# Fitting a nanobody to an acidic site on a DUF4252 protein

A surface that mixes glutamates with hydrophobic side chains poses a double problem. Carboxylates need polar partners to replace the water they lose on binding, while the nonpolar groups beside them need a close fit. Our target, a DUF4252 domain-containing protein from Flavobacteriaceae, presents such a surface across helix, strand and loop. All structures and outcomes below are computed predictions, untested by experiment.

Target sequence: MKKIISLIAILFITINTTAQIKEVSIDSKKNTKKTVRISNINLLGNLIGQLNKESNKDFYSMSYKDFKNTDQSDIKTFAIGNKETVKQYRDIMLTMILNKTNEKTIELEGNTISFKRKSNSIETLITNKDGKTSKMKWITKKHINILFPANKLN

Starting nanobody: QVQLVETGGGLVQTGGSLRLSCKASGRTSSIISMGWFRQAPGKERDFVAKIQRGGSSTTYADSVKGRFTISRDNASNMVYLLMNNLKPEDTAVYYCAARTTPLGGGYDASDYNYWGQGTQVTVSS

Co-folded model of the target and the binder:
Amino acid sequence: MKKIISLIAILFITINTTAQIKEVSIDSKKNTKKTVRISNINLLGNLIGQLNKESNKDFYSMSYKDFKNTDQSDIKTFAIGNKETVKQYRDIMLTMILNKTNEKTIELEGNTISFKRKSNSIETLITNKDGKTSKMKWITKKHINILFPANKLN
Amino acid sequence: QVQLVETGGGLVQTGGSLRLSCKASGRTSSIISMGWFRQAPGKERDFVAKIQRGGSSTTYADSVKGRFTISRDNASNMVYLLMNNLKPEDTAVYYCAARTTPLGGGYDASDYNYWGQGTQVTVSS
């Protein structure tokens, strides 16, 4: 078995320490990272999907309620990448539907994303760097076009 | 179009260290991840290490884990491979590779669509 965990633990410790030290010292430049909601789908109080963009850089992520685990308020987010990568992500699902491809697996930002198709719908399983899994609810072709709107991804 | 250029190869004694560098140019915003592969004479290109665009996700082949470190500098479009405790079996041409699609896991050479010309690393006993 491969042991990759040590790099992740070092990263967590460094991040926490750095954040605390910076807040004590004088910082003449405020770094405000804001996320803009590009699109979303909510059904009956459940977040099916939400495409986010960082306001200050070409970087997108997907937020969703985890439909694999039954805990309340269990909203998960995974990184996608820049706008070009978002378009490729959308097109992989649309092409699976068009070509009747049953499964596809991709890797983005250290996460493994597995798509399953049933008819005109895609189920998405997300496996993070630690091997923990979560799931988006099945989305249709219509939902994909709402979540990845052409007019906002030009 | 992406161009990759490796530097830093050479001759080194067993137990020594080298740092390889790869400069990416062209449409570098299209790159999803980068990696290093190596090819010994008469063998296939073997996976060595990969790093995602965000820089925090790294993966290594078992044979180099704990000895090699991949890193990147997004401001300069550079990817590095620090190779410590080198062994004769590390002797190979080392290739920098980039991929612009997310398909595949990034472990096979066929997952990568841009390649450098390679740099020779020779480890003497």
């Amino acid at each position: 078995m491969k042991k990759i965990i040590s790099l992740i633990a070092i990263l967590f410790i460094t991040i926490n320490t750095t954040a605390q030290i910076k807040e004590v010292s004088i910082d003449s430049k405020k770094n405000t990272k804001k996320t803009v909601r590009i699109s979303n789908i909510n059904l009956l109080g459940n977040l099916i999907g939400q495409l986010n963009k960082e306001s200050n850089k070409d970087f997108y992520s997907m937020s969703y309620k985890d439909f694999k685990n039954t805990d309340q308020s269990d909203i998960k987010t995974f990184a996608i990448g820049n706008k070009e990568t978002v378009k490729q992500y959308r097109d992989i699902m649309l092409t699976m539907i068009l070509n009747k491809t049953n499964e596809k697996t991709i890797e983005l930002e250290g996460n493994t994303i597995s798509f399953k198709r049933k008819s005109n719908s895609i189920e998405t399983l997300i496996t993070n760097k630690d091997g923990k899994t979560s799931k988006m609810k099945w989305i249709t072709k219509k939902h994909i076009n709402i979540l990845f709107p052409a007019n906002k991804l030009n | 179009q992406v161009q990759l250029v490796e530097t830093g190869g050479g001759l080194v004694q067993t137990g020594g260290s080298l740092r390889l560098s790869c400069k990416a140019s062209g449409r570098t915003s299209s790159i999803i991840s980068m990696g290093w592969f190596r090819q010994a004479p008469g063998k296939e290109r073997d996976f060595v290490a990969k790093i995602q665009r965000g820089g925090s996700s790294t993966t290594y082949a078992d044979s180099v884990k704990g000895r090699f470190t991949i890193s990147r500098d997004n401001a300069s479009n550079m990817v590095y491979l620090l190779m410590n405790n080198l062994k004769p079996e590390d002797t190979a041409v080392y290739y920098c590779a980039a991929r612009t699609t997310p398909l595949g896991g990034g472990y096979d050479a066929s997952d990568y669509n841009y390649w450098g010309q390679g740099t020779q690393v020779t480890v003497s006993s």

Residues are numbered sequentially along each chain, without an antibody numbering scheme.

In the starting model, the binder's CDR1 meets target E84 through R27 and S30, and target N82 through the backbone of S29. Binder K50, Q52 and R99 converge on target E107. In CDR3, the backbone of T100 hydrogen-bonds to target Q88, P102 lies against target Q88, I106 and L108, and L103 rests on target I92. Each mutant is compared with its parent, the best design up to that point.

## 1. T101I

Relative to the parent, T101I is predicted to weaken the association greatly. Binder T101, in CDR3, only grazes target Q88, yet with isoleucine there the nanobody cannot be placed reliably. Both flanking residues bond to the target through their backbones, so the threonine may matter for local loop shape. The parent stays.

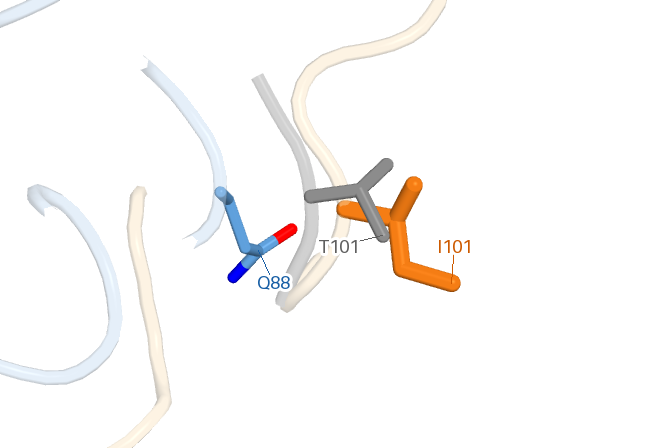
T101I near target Q88, overlaid on the parent's pose, with the old side chain gray, the new one orange and target residues blue. In every panel, a dashed line is a polar contact in that particular model; the text counts only contacts that most of the models share.

## 2. T101N/G106Q

For T101N/G106Q, the computed call is much worse. In the parent's CDR3, T101 brushes target Q88 and G106 brushes target E107, while the mutant has no dependable binding geometry. Asparagine changes the side-chain shape and glutamine removes glycine's flexibility. Either could be responsible, and neither is kept.

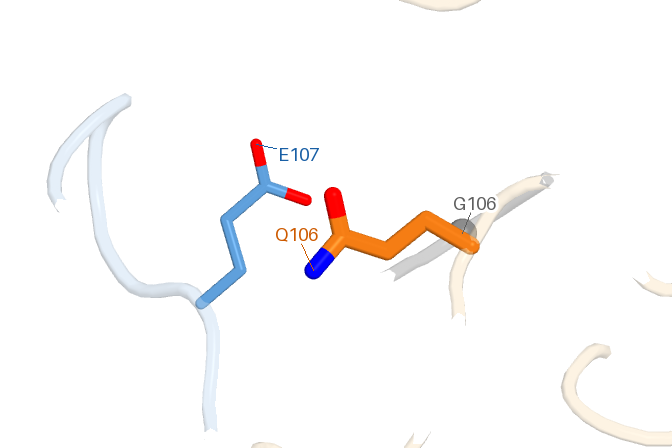
G106Q near target E107, overlaid on the parent's pose.

## 3. S29L/R53N

In the S29L/R53N mutant, the binder's predicted hold is far weaker. S29 in CDR1 makes a backbone hydrogen bond to target N82, and R53 in CDR2 lightly contacts target N82 and E109. After substitution, the placement becomes uncertain. Adding a hydrophobic group and removing a positive charge could each suit this acidic region poorly. The pair is dropped.

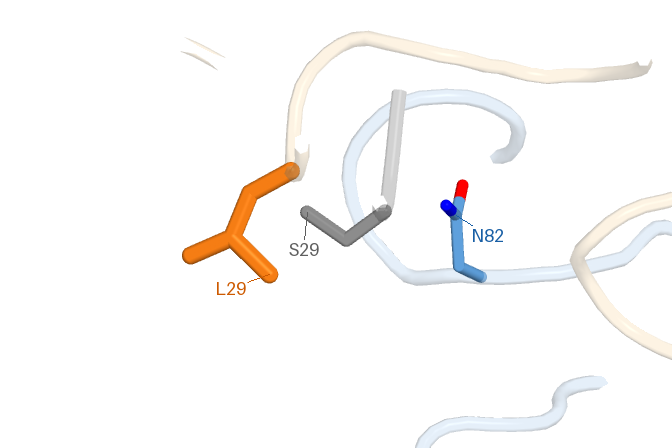
S29L with target N82.

## 4. R53H/G106R

Compared with the parent, R53H/G106R sharply weakens the modelled association and is discarded. The light contacts of binder R53 with target N82 and E109, and of binder G106 with target E107, give way to an unreliable complex. An arginine near E107 looks attractive on paper, but it does not rescue this pair, whose effects cannot be separated.

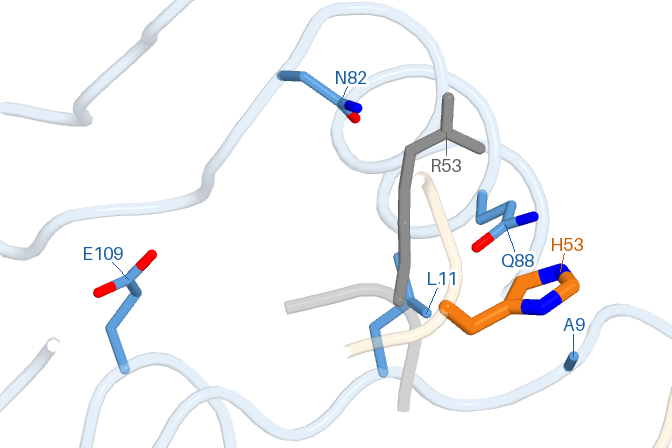
R53H with target residues including N82, Q88 and E109.

## 5. L103W

The prediction for L103W is much worse. The CDR3 leucine sits against I92 on the target's helix, whereas the tryptophan mutant finds no convincing fit. Both side chains are hydrophobic, so the rigid indole may simply be too large. Leucine stays.

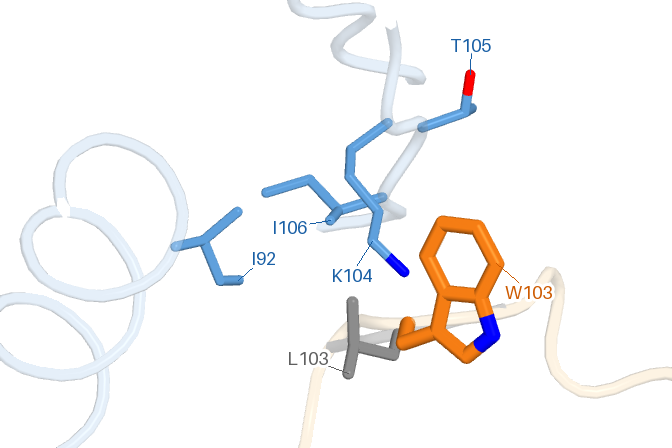
L103W near target I92, K104, T105 and I106, overlaid on the parent's pose.

## 6. T101I/G105D

With T101I/G105D, the computed hold is far weaker. Binder T101 and G105 originally skim target Q88 and E107, respectively, and the mutant's contacts are too uncertain to read. Aspartate could repel E107, but T101I alone already causes a large loss, so we learn little about it. Neither is retained.

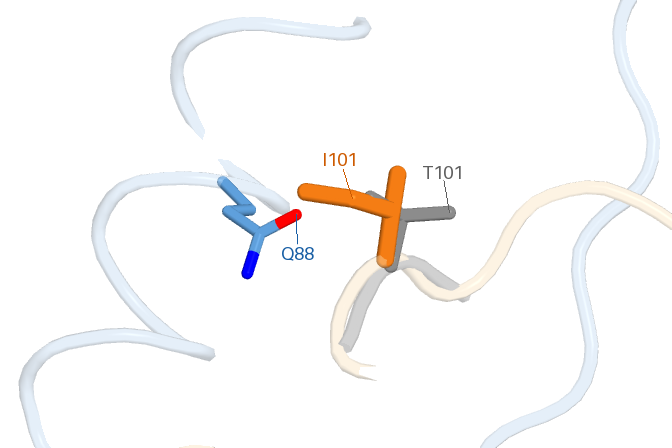
T101I near target Q88, overlaid on the parent's pose.

## 7. D108L

Against the parent, D108L is predicted to strengthen the association. Neither aspartate nor leucine at this CDR3 position keeps steady contact with the target, but binder R99 gains a hydrogen bond to the backbone of target E107. The effect appears indirect: removing a negative charge may free R99 or reduce repulsion from the acidic site. This mutant becomes the parent.

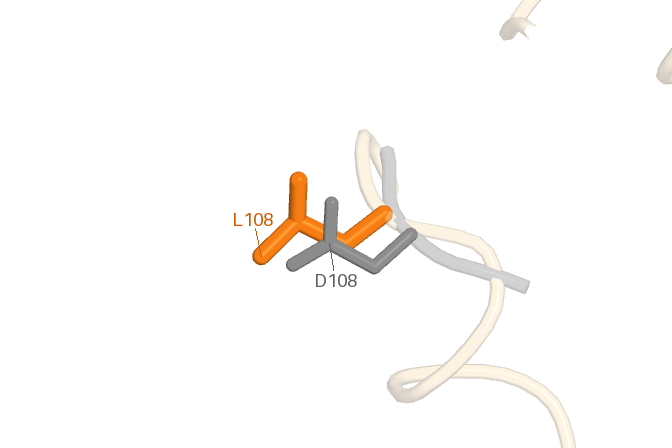
D108L, with no target residue close enough to draw.

## 8. S30T

For S30T, the modelled call is worse. The CDR1 serine hydrogen-bonds to target E84, while threonine makes no lasting contact, and binder R27 also loses its salt bridge to E84. The hydroxyl is still present, so the added methyl group may be disturbing the loop's position. Serine is retained.

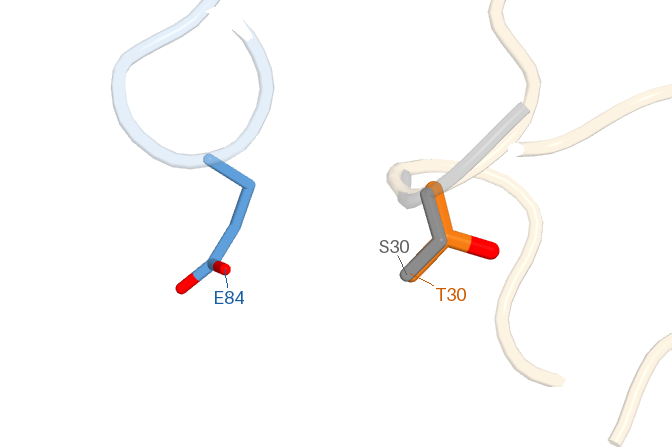
S30T with target E84.

## 9. T101Q

In the T101Q mutant, the expected hold is much weaker. Threonine's slight contact with target Q88 is replaced by a complex that cannot be modelled with confidence. Nonpolar isoleucine and polar glutamine each fare badly alone, as does asparagine in a pair, suggesting that the loop depends on threonine's particular shape and hydroxyl. The parent is unchanged.

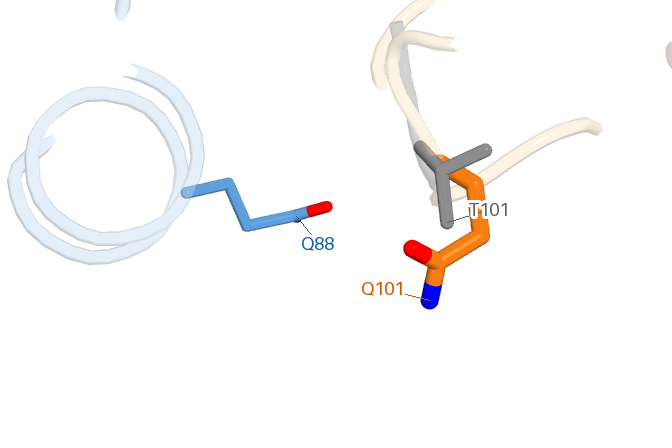
T101Q near target Q88, overlaid on the parent's pose.

## 10. G105T

Relative to the parent, G105T strengthens the predicted association. Like the glycine, the new CDR3 threonine only brushes target E107. However, neighbouring binder G104 gains a backbone-to-backbone hydrogen bond with E107, while binder S30 loses its bond to target E84. Threonine may restrain the loop in a shape that suits the target's strand. G105T joins D108L in the parent.

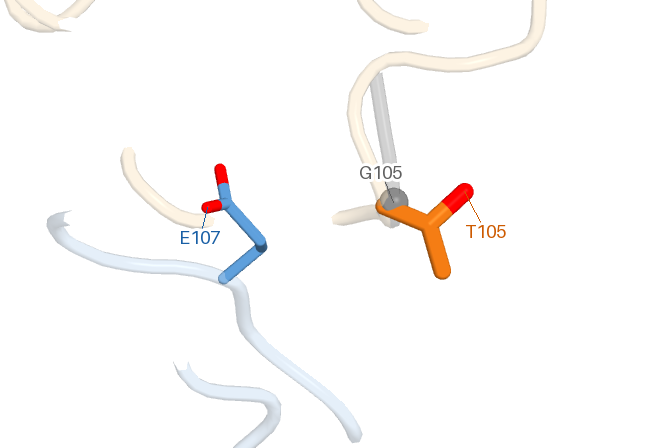
G105T with target E107.

## 11. I32V/Q52S

The computed call on I32V/Q52S is better. In CDR1, I32 lies against target T85 and L108, whereas the smaller valine lightly touches these along with target Q88 and E109. In CDR2, Q52 hydrogen-bonds to target E107 and the backbone of E109. Serine gives up those bonds for one to E109 itself, and still rests against that residue.

Elsewhere, binder S29 gains a hydrogen bond to target E84, and binder R53 settles against target N82 and bonds to E109 through its backbone. Smaller side chains may let both loops seat differently, though neither substitution can be credited alone. Both are carried forward.

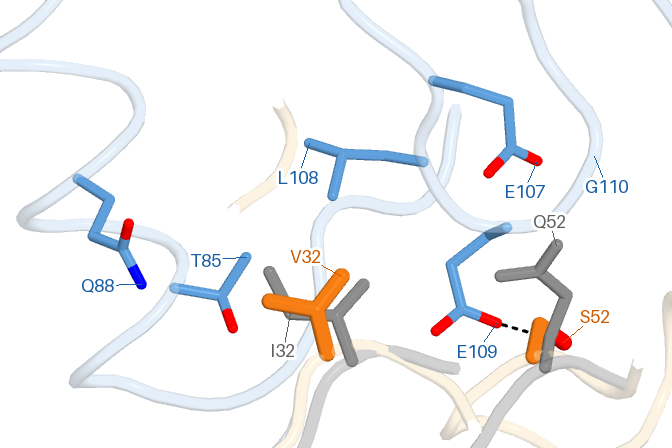
I32V/Q52S with target T85, Q88, E107, L108, E109 and G110.

## 12. S30N

With S30N, the binder's modelled hold is weaker. In this parent, S30 only grazes target E84, and asparagine does the same. The losses lie elsewhere in the binder: R27 and S29 let go of E84, and R53 no longer rests on target N82. As with threonine, a larger side chain here seems to unsettle CDR1, so serine stays.

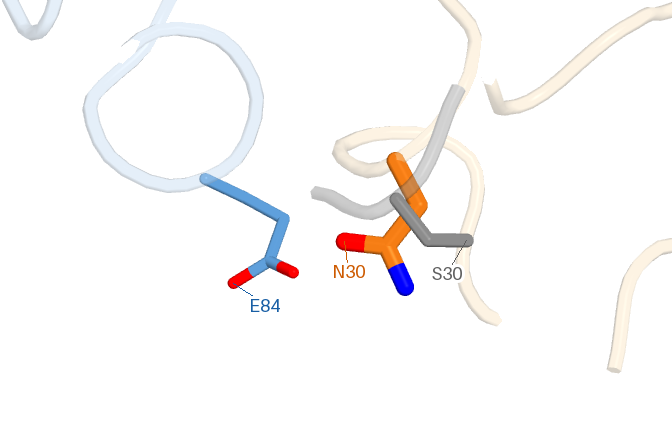
S30N with target E84.

## 13. S29F

Compared with the parent, S29F is expected to weaken the association. Phenylalanine preserves the backbone bond to target N82, but merely leans on target E84, where serine made a hydrogen bond. Binder R27 loses its E84 salt bridge, and binder R53 its backbone bond to target E109. A hydrophobic group is probably a poor partner for this carboxylate, consistent with the earlier pair containing S29L. The substitution is dropped.

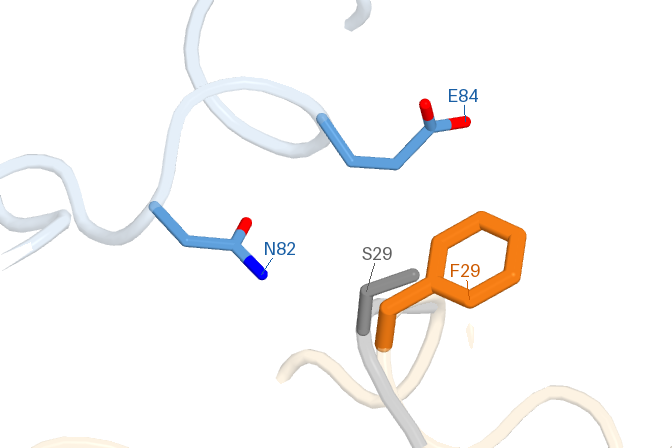
S29F with target N82 and E84.

## 14. S52L

For S52L, the predicted call is far worse. The CDR2 serine both contacts and hydrogen-bonds to target E109, while leucine leaves the nanobody without a credible placement. Size alone is an unlikely cause, since glutamine fitted here earlier. Nonpolar bulk beside a carboxylate is more plausible, and serine remains.

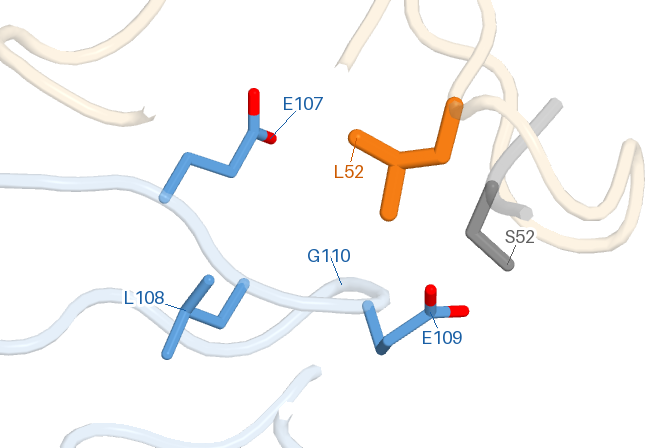
S52L with target E107, L108, E109 and G110.

## 15. S52V

In the S52V mutant, the computed hold is weaker. Valine still lies against target E109 but cannot hydrogen-bond through its side chain. Binder S29 loses its bond to target E84, and binder R53 its hold on target N82 and E109. New hydrogen bonds from binder S30 to E84 and binder T101 to target Q88 apparently do not compensate. Together with leucine, this suggests that position 52 needs a polar group. The parent stays.

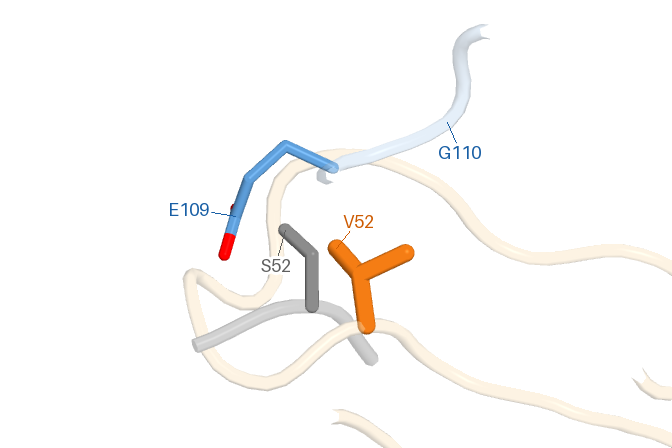
S52V with target E109 and G110.

## 16. S57H

Relative to the parent, S57H weakens the predicted association. The CDR2 serine skims target E109, G110 and K129, whereas histidine presses against E109 and G110 and hydrogen-bonds to the E109 backbone. These closer contacts do not explain the loss. Histidine is not kept.

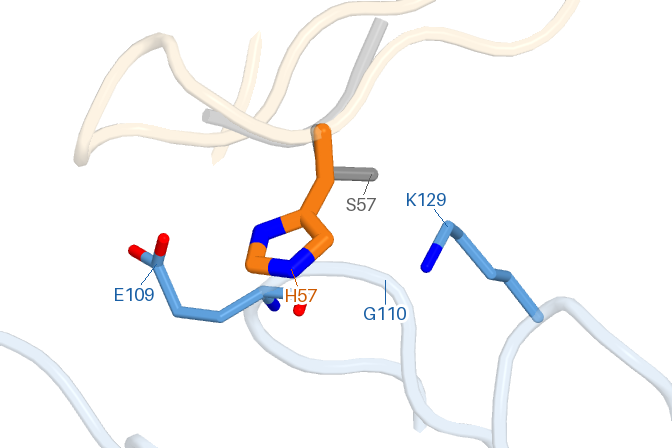
S57H with target E109, G110 and K129.

## The resulting design

The best design is mutant 11, which carries I32V/Q52S/G105T/D108L. It has a confidently modelled interface and is predicted to bind far better than the starting nanobody.

Final sequence: QVQLVETGGGLVQTGGSLRLSCKASGRTSSIVSMGWFRQAPGKERDFVAKISRGGSSTTYADSVKGRFTISRDNASNMVYLLMNNLKPEDTAVYYCAARTTPLGTGYLASDYNYWGQGTQVTVSS

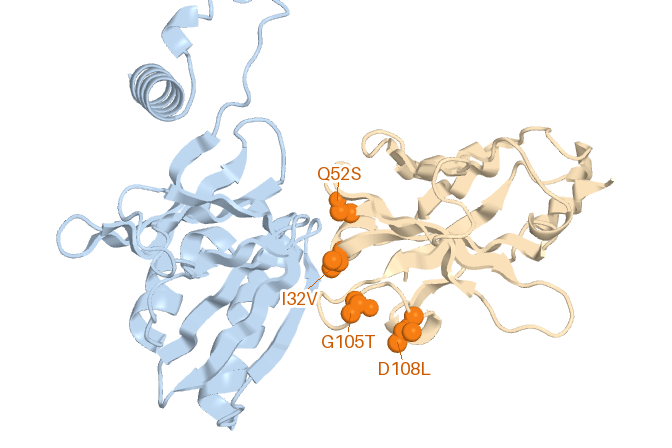
The final complex, with the target pale blue, the binder pale orange and side chains that differ from the start as orange spheres.

## What this target wants

The predictions favor polar partners for the target's glutamates. Target E84 takes a salt bridge from binder R27 and a hydrogen bond from S29, whose backbone also holds target N82. Target E107 pairs with binder R99. Target E109 takes the small hydroxyl side chain of binder S52 and backbone bonds from R53 and G54.

The nonpolar contact centres on binder P102, which fits against target Q88, I92, I106 and L108. Backbone bonds from binder T100 to target Q88 and from P102 to target E107 secure this stretch.

Supporting positions in the binder matter too. The models favor serine at 30 and 57, threonine at 101 and 105, leucine over aspartate at 108, and valine at 32 in combination with S52. They disfavor hydrophobic side chains at 29 and 52, enlargement at 30, tryptophan at 103 and every tested replacement of T101. Replacements of R53 and G106 fare badly but are tested only in pairs, so those positions remain less certain.